# Reading a nanobody interface with glucose-inhibited division protein B

Target, glucose-inhibited division protein B from an unclassified Veillonella: MGLHKVTTLHGRAEDISHDSAHREAYDLVTSRAVARLPVLLEWALPYVKQNGYMVALKGAAYEEEMAEASKALKILKGSIEQVKPVQLPTLDDKRAIIYIKKTGVTPKLYPRKPKDIKTKPLV

Starting nanobody: EVQLVESGGGLVQAGGSLRLSCAASGSNFTDIVMGWYRQAPGKQRVVVASILPFGVAFYSNSVKGRFTISRDNAKNTVYLQMNSLKPEDTAVYYCWLLDDDFRDYWGQGTQVTVSS

Modelled complex:
């Protein structure tokens, strides 16, 4: 996950976004992690300033993942603003760039502990 | 491979203006965001402005209101209009692009020097 405005961040991502120096401090947060979109949203949106963006690169299941994300978006205060398909020459190489706008302040509960995020995603 | 070519830097008096340009070239890339960073002597490279493909722009607090970023998607070119320049704006300005594989690309930099 890339954080734009701060060069490097090492440590537990969930702990760091609870730190006021990093919480909602970034205009742009990028994510290419393998996890499903609701999980990525919980991890990334707490870093994003209101009116900033999370950018996710997703593979072939991106439409299904977007459909799964409605609850996470509402809770975490994000909105899918643009979906940019990436045209690749092979049949199975469908990808999209998803731009998620931060529309408000993420409640302090989030992100939850890493185990809860992965085992009980906001779906 | 993506290549970024900056132009427009130079020496200017305080209160003056400069316009930077950066053209991106290369085969089959799609940018996620383009922008400008700057590095003053002895300091870390820091963001100045960035712009999404659909026109939403972000600025550091130090340049907000004085600088304007824009882009021409047909040319893969980003511009930085720098008005009301101050000596503290003196730095090497780097064009920056993040592609659809989340790879960073940097230009060679263009020097901007603002004399008092």
């Amino acid at each position: 996950m890339g954080l734009h405005k701060v060069t490097t961040l090492h440590g537990r991502a969930e702990d760091i976004s609870h730190d006021s120096a990093h919480r909602e401090a970034y205009d742009l947060v990028t994510s290419r992690a393998v996890a499903r979109l609701p999980v990525l949203l919980e991890w990334a949106l707490p870093y994003v300033k209101q009116n900033g963006y999370m950018v996710a690169l997703k593979g072939a299941a991106y439409e299904e993942e977007m459909a799964e994300a409605s609850k996470a978006l509402k809770i975490l205060k994000g909105s899918i603003e643009q979906v940019k398909p990436v045209q690749l020459p092979t049949l199975d190489d469908k990808r999209a760039i998803i731009y998620i706008k931060k529309t408000g302040v993420t409640p302090k509960l989030y992100p939850r502990k890493p185990k809860d995020i992965k085992t009980k995603p906001l779906v | 491979e993506v290549q970024l070519v900056e132009s427009g830097g130079g020496l200017v008096q305080a209160g003056g203006s400069l316009r930077l340009s950066c053209a991106a070239s290369g085969s089959n890339f799609t940018d996620i965001v383009m922008g400008w960073y700057r590095q003053a002597p002895g300091k870390q490279r820091v963001v100045v402005a960035s712009i999404l493909p659909f026109g939403v722009a972000f600025y550091s607090n130090s340049v907000k209101g004085r600088f304007t970023i824009s882009r021409d998607n047909a040319k893969n070119t980003v511009y930085l209009q720098m008005n009301s320049l101050k000596p503290e704006d003196t730095a090497v300005y780097y064009c920056w692009l993040l592609d659809d594989d989340f790879r960073d690309y940097w230009g060679q930099g263009t020097q901007v020097t603002v004399s008092s």

The site spans several target strands, which carry L28, Y53, V55, L57, I97 and Y99, and neighbouring loops, which carry R32 and R95. All three of the nanobody's CDR loops touch it.

Numbering is sequential along each chain, not by an antibody scheme. Mutations are always in the binder and are made on the incumbent, the best design so far. All structures and outcomes are computed, not measured.

## Design 1

Binder W96 has no steady target contact, while F102 rests on target T30, S31, R32 and L57. W96→L + F102→W, both in CDR3: good idea or bad idea for binding?

Result: Neither, really. Predicted binding holds steady, and the starting design stays. W102 keeps most of those contacts and forms a backbone hydrogen bond to target R32, suggesting room for either aromatic.

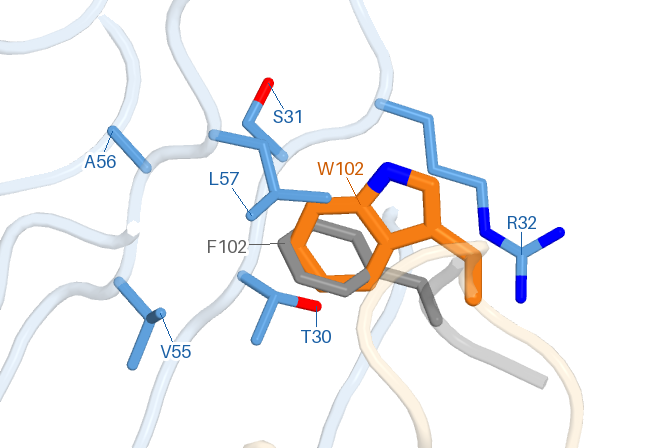
F102→W near target T30, R32 and L57, with the old side chain gray, the new one orange and target residues blue. Throughout, dashed lines are the polar contacts of just the one model drawn; the text counts only contacts that most of the models share.

## Design 2

CDR1's I32 touches target V55 and I97 and makes a backbone hydrogen bond to Y99; binder F102 lies against target T30, S31, R32 and L57. Is I32→L + F102→K expected to increase affinity?

Result: No; a large decrease is expected. The binder cannot be placed reliably, so its contacts are unknown. Reshaping one hydrophobic side chain or replacing another with a charge could each be responsible.

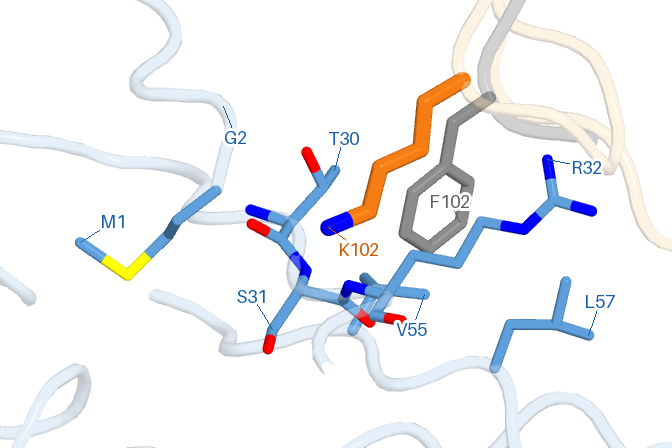
F102→K laid onto the incumbent's pose, near target T30, R32 and L57.

## Design 3

CDR2's F54 meets target Y53, Q82 and Y99, and CDR3's D101 forms salt bridges with target R32 and R95. What is F54→I + D101→S likely to do to binding?

Result: Likely diminish it. I54 loses target Y53, and S101 keeps only a backbone hydrogen bond to target R32. This pair alone cannot separate the two losses.

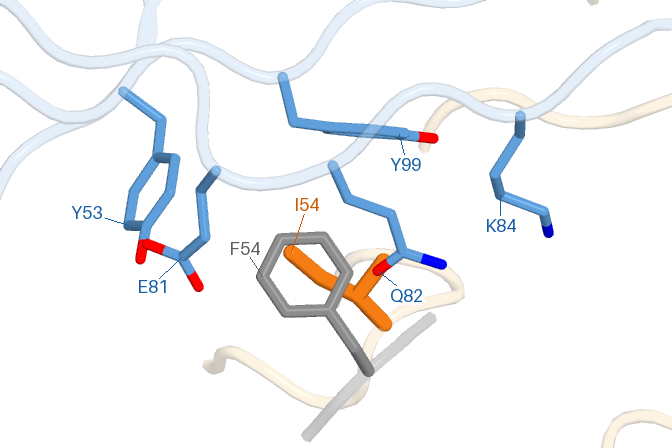
F54→I beside target Y53, Q82 and Y99.

## Design 4

Binder D100 touches only target I97, while D101 pairs with target R32 and R95. D100→F + D101→N: good idea or bad idea?

Result: Good idea; predicted affinity rises, and this becomes the incumbent. F100 reaches target L57, V86, L88 and I97, while N101 has no steady partner. Covering that hydrophobic patch plausibly outweighs the lost salt bridges, though neither mutation is tested alone.

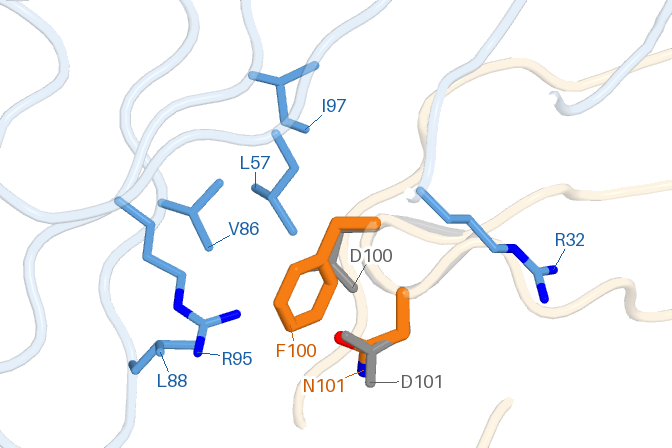
D100→F + D101→N among target R32, L57, V86, L88, R95 and I97.

## Design 5

Binder F54 still sits against target Y53, Q82 and Y99. Is F54→I alone expected to increase affinity?

Result: No; a large decrease is expected. I54 touches the same residues, but other contacts vanish, including binder T30 with target K84 and binder F102 with target L57. A flat ring may seat against the tyrosines in a way that branched isoleucine cannot.

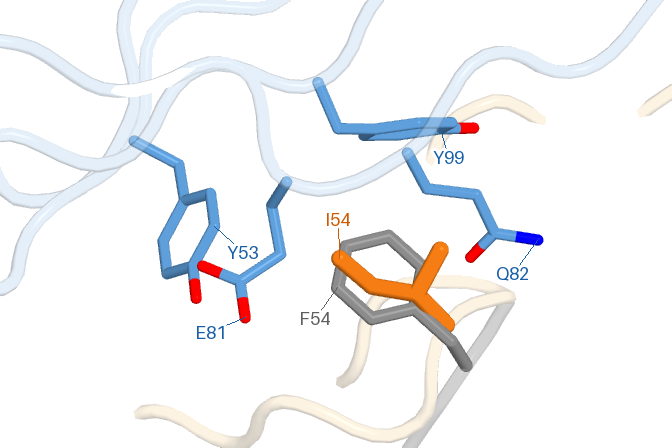
F54→I with target Y53, E81, Q82 and Y99.

## Design 6

In CDR1, T30 leans on target K84, and D31 grazes target K84, I97 and Y99. What is T30→Y + D31→H likely to do to binding?

Result: Likely nothing, so the incumbent stays. Y30 lies along target V86, Q87 and L88, hydrogen bonding to the Q87 backbone, while H31 remains peripheral. Lost contacts with target H4 may offset the additions.

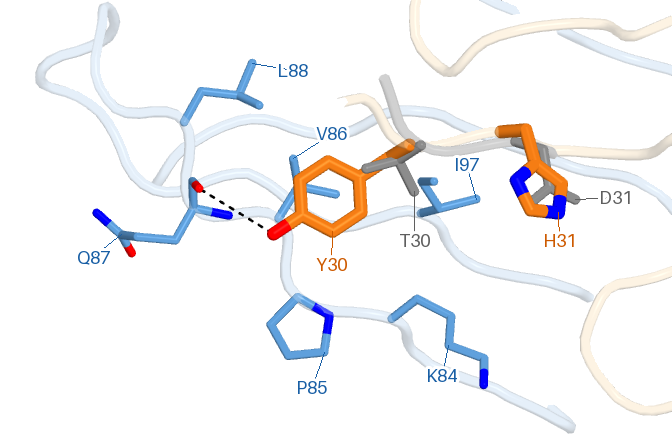
T30→Y + D31→H near target K84, V86, Q87 and L88.

## Design 7

Binder F54 contacts target Y53, Q82 and Y99; F58, also in CDR2, contacts target H4, D27 and Y53. F54→I + F58→Y: good idea or bad idea?

Result: Bad idea; predicted binding drops sharply. No reliable arrangement of the complex emerges. F54→I alone is similarly damaging, so Y58 evidently fails to rescue it, but its own effect is unknown.

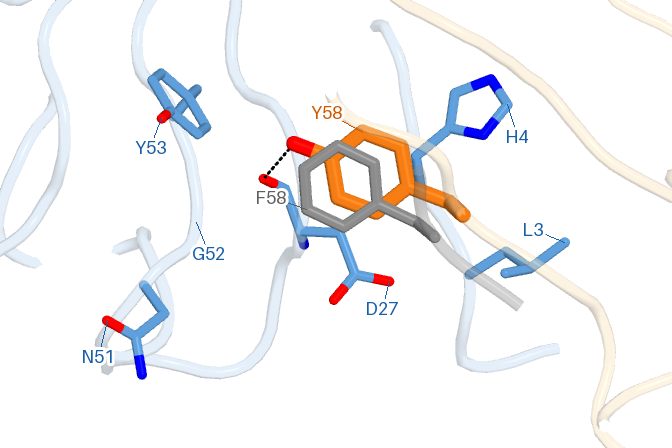
F58→Y near target H4, D27 and Y53.

## Design 8

Binder I32 sits on target V55 and I97, with its backbone hydrogen bonded to target Y99. Is I32→Y expected to increase affinity?

Result: No; a decrease is expected. Y32 holds no steady contact, and neighbouring V33 loses target L28. Tyrosine is probably too bulky for this spot on the strands.

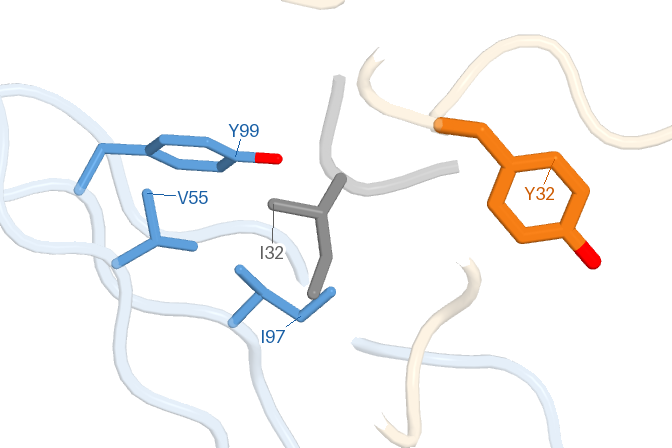
I32→Y beside target V55, I97 and Y99.

## Design 9

Binder F100 covers target L57, V86, L88 and I97. What is F100→W likely to do to binding?

Result: Enhance it, by prediction, making this the incumbent. W100 keeps those partners and adds target R95, although binder contacts with target G2 and H4 fall away. The larger ring system probably covers the patch more fully.

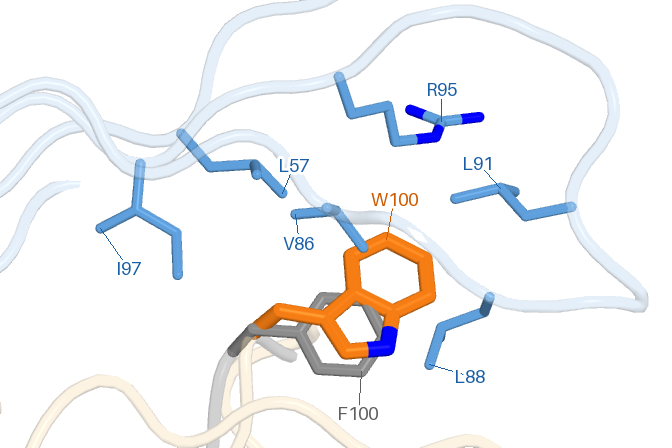
F100→W among target L57, V86, L88, R95 and I97.

## Design 10

The ring of binder F54 lies against target Y53, Q82 and Y99. F54→G: good idea or bad idea?

Result: Bad idea; modelled binding falls steeply. G54 only brushes target Q82. With no side chain, glycine gives up both tyrosines, which probably explains the loss.

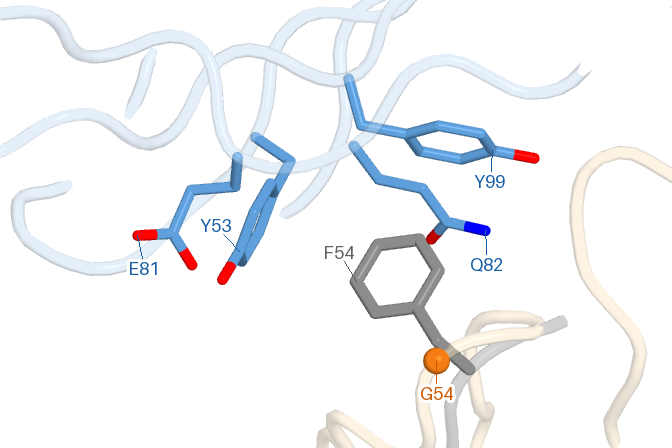
F54→G beside target Y53, Q82 and Y99.

## Design 11

Binder T30 rests on target K84, and CDR2's S50 scarcely reaches target H4. Is T30→Q + S50→F expected to increase affinity?

Result: Yes, an increase is expected, and both mutations join the incumbent. Q30 hydrogen bonds to the backbone of target P85 and Q87, while F50 settles on target L3 and L28. Either could supply the gain, which comes despite binder D31 losing a salt bridge with target K84.

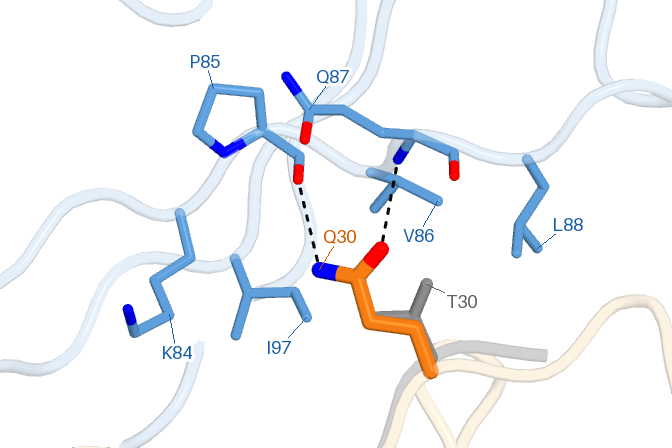
T30→Q alongside target K84, P85, V86 and Q87.

## Design 12

CDR3's L98 grazes target T30, while W100 now spans target L57, V86, L88, L91, R95 and I97. What is L98→G + W100→I likely to do to binding?

Result: Likely diminish it. I100 reaches only target V86 and I97, and G98 has no steady contact. Reduced coverage is a plausible cause, though glycine may also loosen the loop.

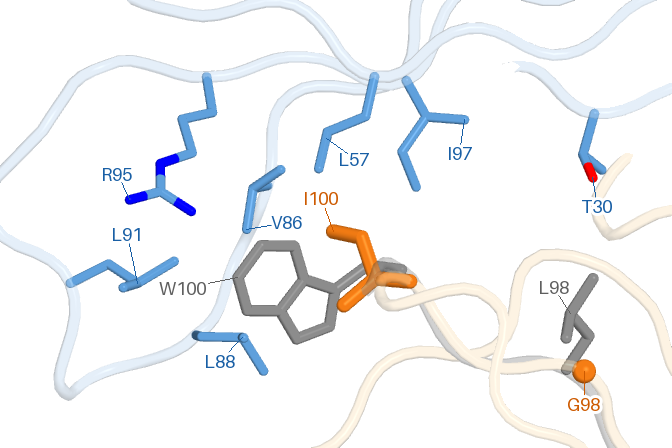
L98→G + W100→I near target T30, L57, V86, L88 and I97.

## Design 13

CDR3's D104 forms a salt bridge with target K5. D104→V: good idea or bad idea?

Result: Bad idea; predicted binding drops. V104 finds no steady partner, and binder N28, Q30 and W100 lose some contacts. Valine cannot pair with lysine's charge, so the salt bridge may help hold the binder in position.

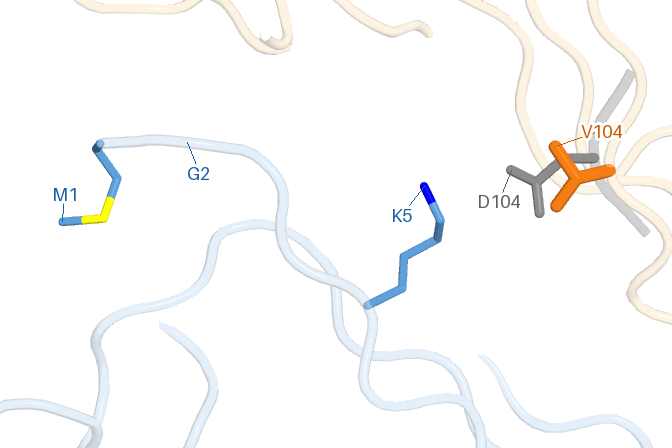
D104→V near target M1, G2 and K5.

## Design 14

CDR1's N28 touches and hydrogen bonds to target T90; CDR2's V56 just skims target Y53. Is N28→R + V56→L expected to increase affinity?

Result: No; a decrease is expected. R28 moves to target P89 and L56 meets target Y53, while binder F58 loses target G52 and binder F102 loses target L57. The contacts do not identify which mutation is costly.

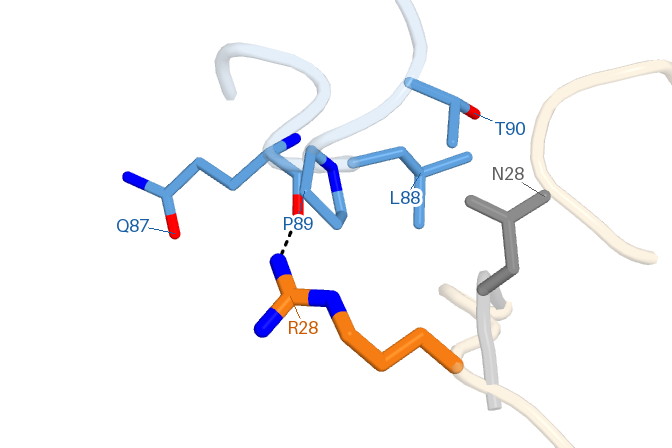
N28→R beside target P89 and T90.

## Design 15

Binder F54 engages target Y53, Q82 and Y99, while L98 hardly meets target T30. What is F54→S + L98→K likely to do to binding?

Result: Likely diminish it. K98 makes fuller contact with target T30, but S54 merely skims target Q82. Losing the ring is the probable cause, consistent with the other replacements at 54; lysine's effect is not isolated.

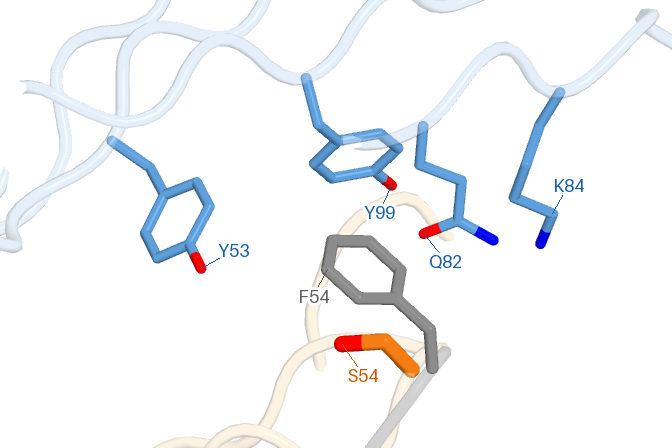
F54→S near target Y53, Q82 and Y99.

## Design 16

Binder Q30 bonds to the backbone of target P85 and Q87, and I32 nestles against target V55, I97 and Y99. Q30→T + I32→L: good idea or bad idea?

Result: Bad idea; computed binding drops sharply. The binder shifts, its T30 has no steady contact, and L32 only brushes target I97 and Y99. Earlier incumbents tolerate threonine at 30, which casts suspicion on leucine's different branching, although I32→L is never tested alone.

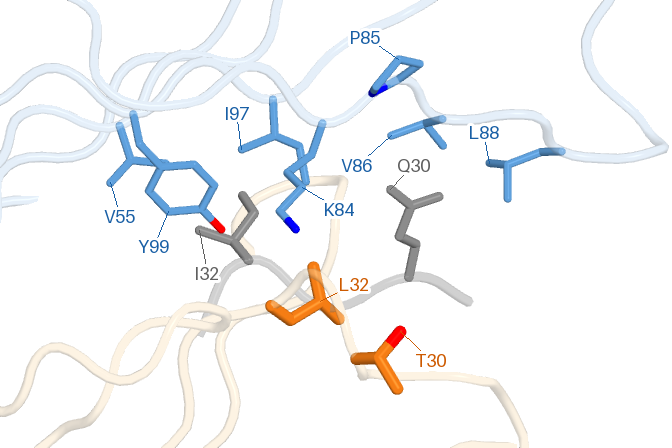
Q30→T + I32→L among target V55, P85, I97 and Y99.

## Design 17

Binder N28 lies against target T90 and hydrogen bonds to it. Is N28→P expected to increase affinity?

Result: No; essentially no change is expected, and the incumbent stays. P28 touches target P89, and binder N61 gains contact with target M1. The bond to target T90 seems replaceable, so its loss alone probably does not explain design 14.

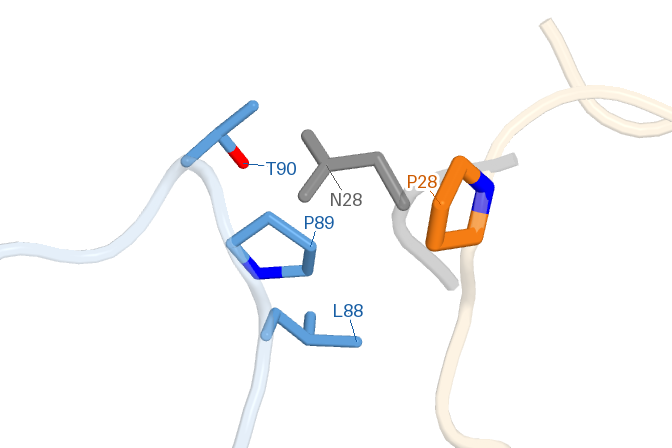
N28→P beside target L88, P89 and T90.

## What this target wants

The best overall is design 11, predicted to bind far better than the start. It carries T30→Q + S50→F + D100→W + D101→N.

Final nanobody: EVQLVESGGGLVQAGGSLRLSCAASGSNFQDIVMGWYRQAPGKQRVVVAFILPFGVAFYSNSVKGRFTISRDNAKNTVYLQMNSLKPEDTAVYYCWLLDWNFRDYWGQGTQVTVSS

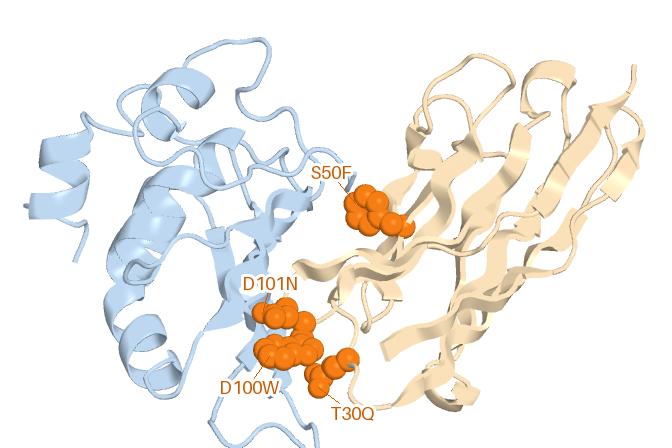
The whole final complex, with the target pale blue, the binder pale orange and side chains that differ from the start as orange spheres.

The predictions favor aromatic side chains over the target's hydrophobic surfaces. At binder position 54 they favor phenylalanine, set against target Y53 and Y99. At 100, tryptophan does best on the patch around target L57, V86, L88 and I97. At 102, phenylalanine or tryptophan appears acceptable beside target R32 and L57. Shape seems important at binder position 32, where isoleucine fits against target V55 and I97.

Around this core, the predictions favor keeping binder D104 opposite target K5. They also favor binder Q30 and F50 as a pair, the first bonding to target backbone and the second covering target L3 and L28. Binder position 28 tolerates proline, and the salt bridges at 101 can be given up when 100 becomes aromatic.

The changes to avoid are removing the ring at 54, placing tyrosine at 32 and swapping the acid at 104 for valine. Leucine at 32, isoleucine at 100 and lysine at 102 are also suspect, though each appears only alongside another mutation.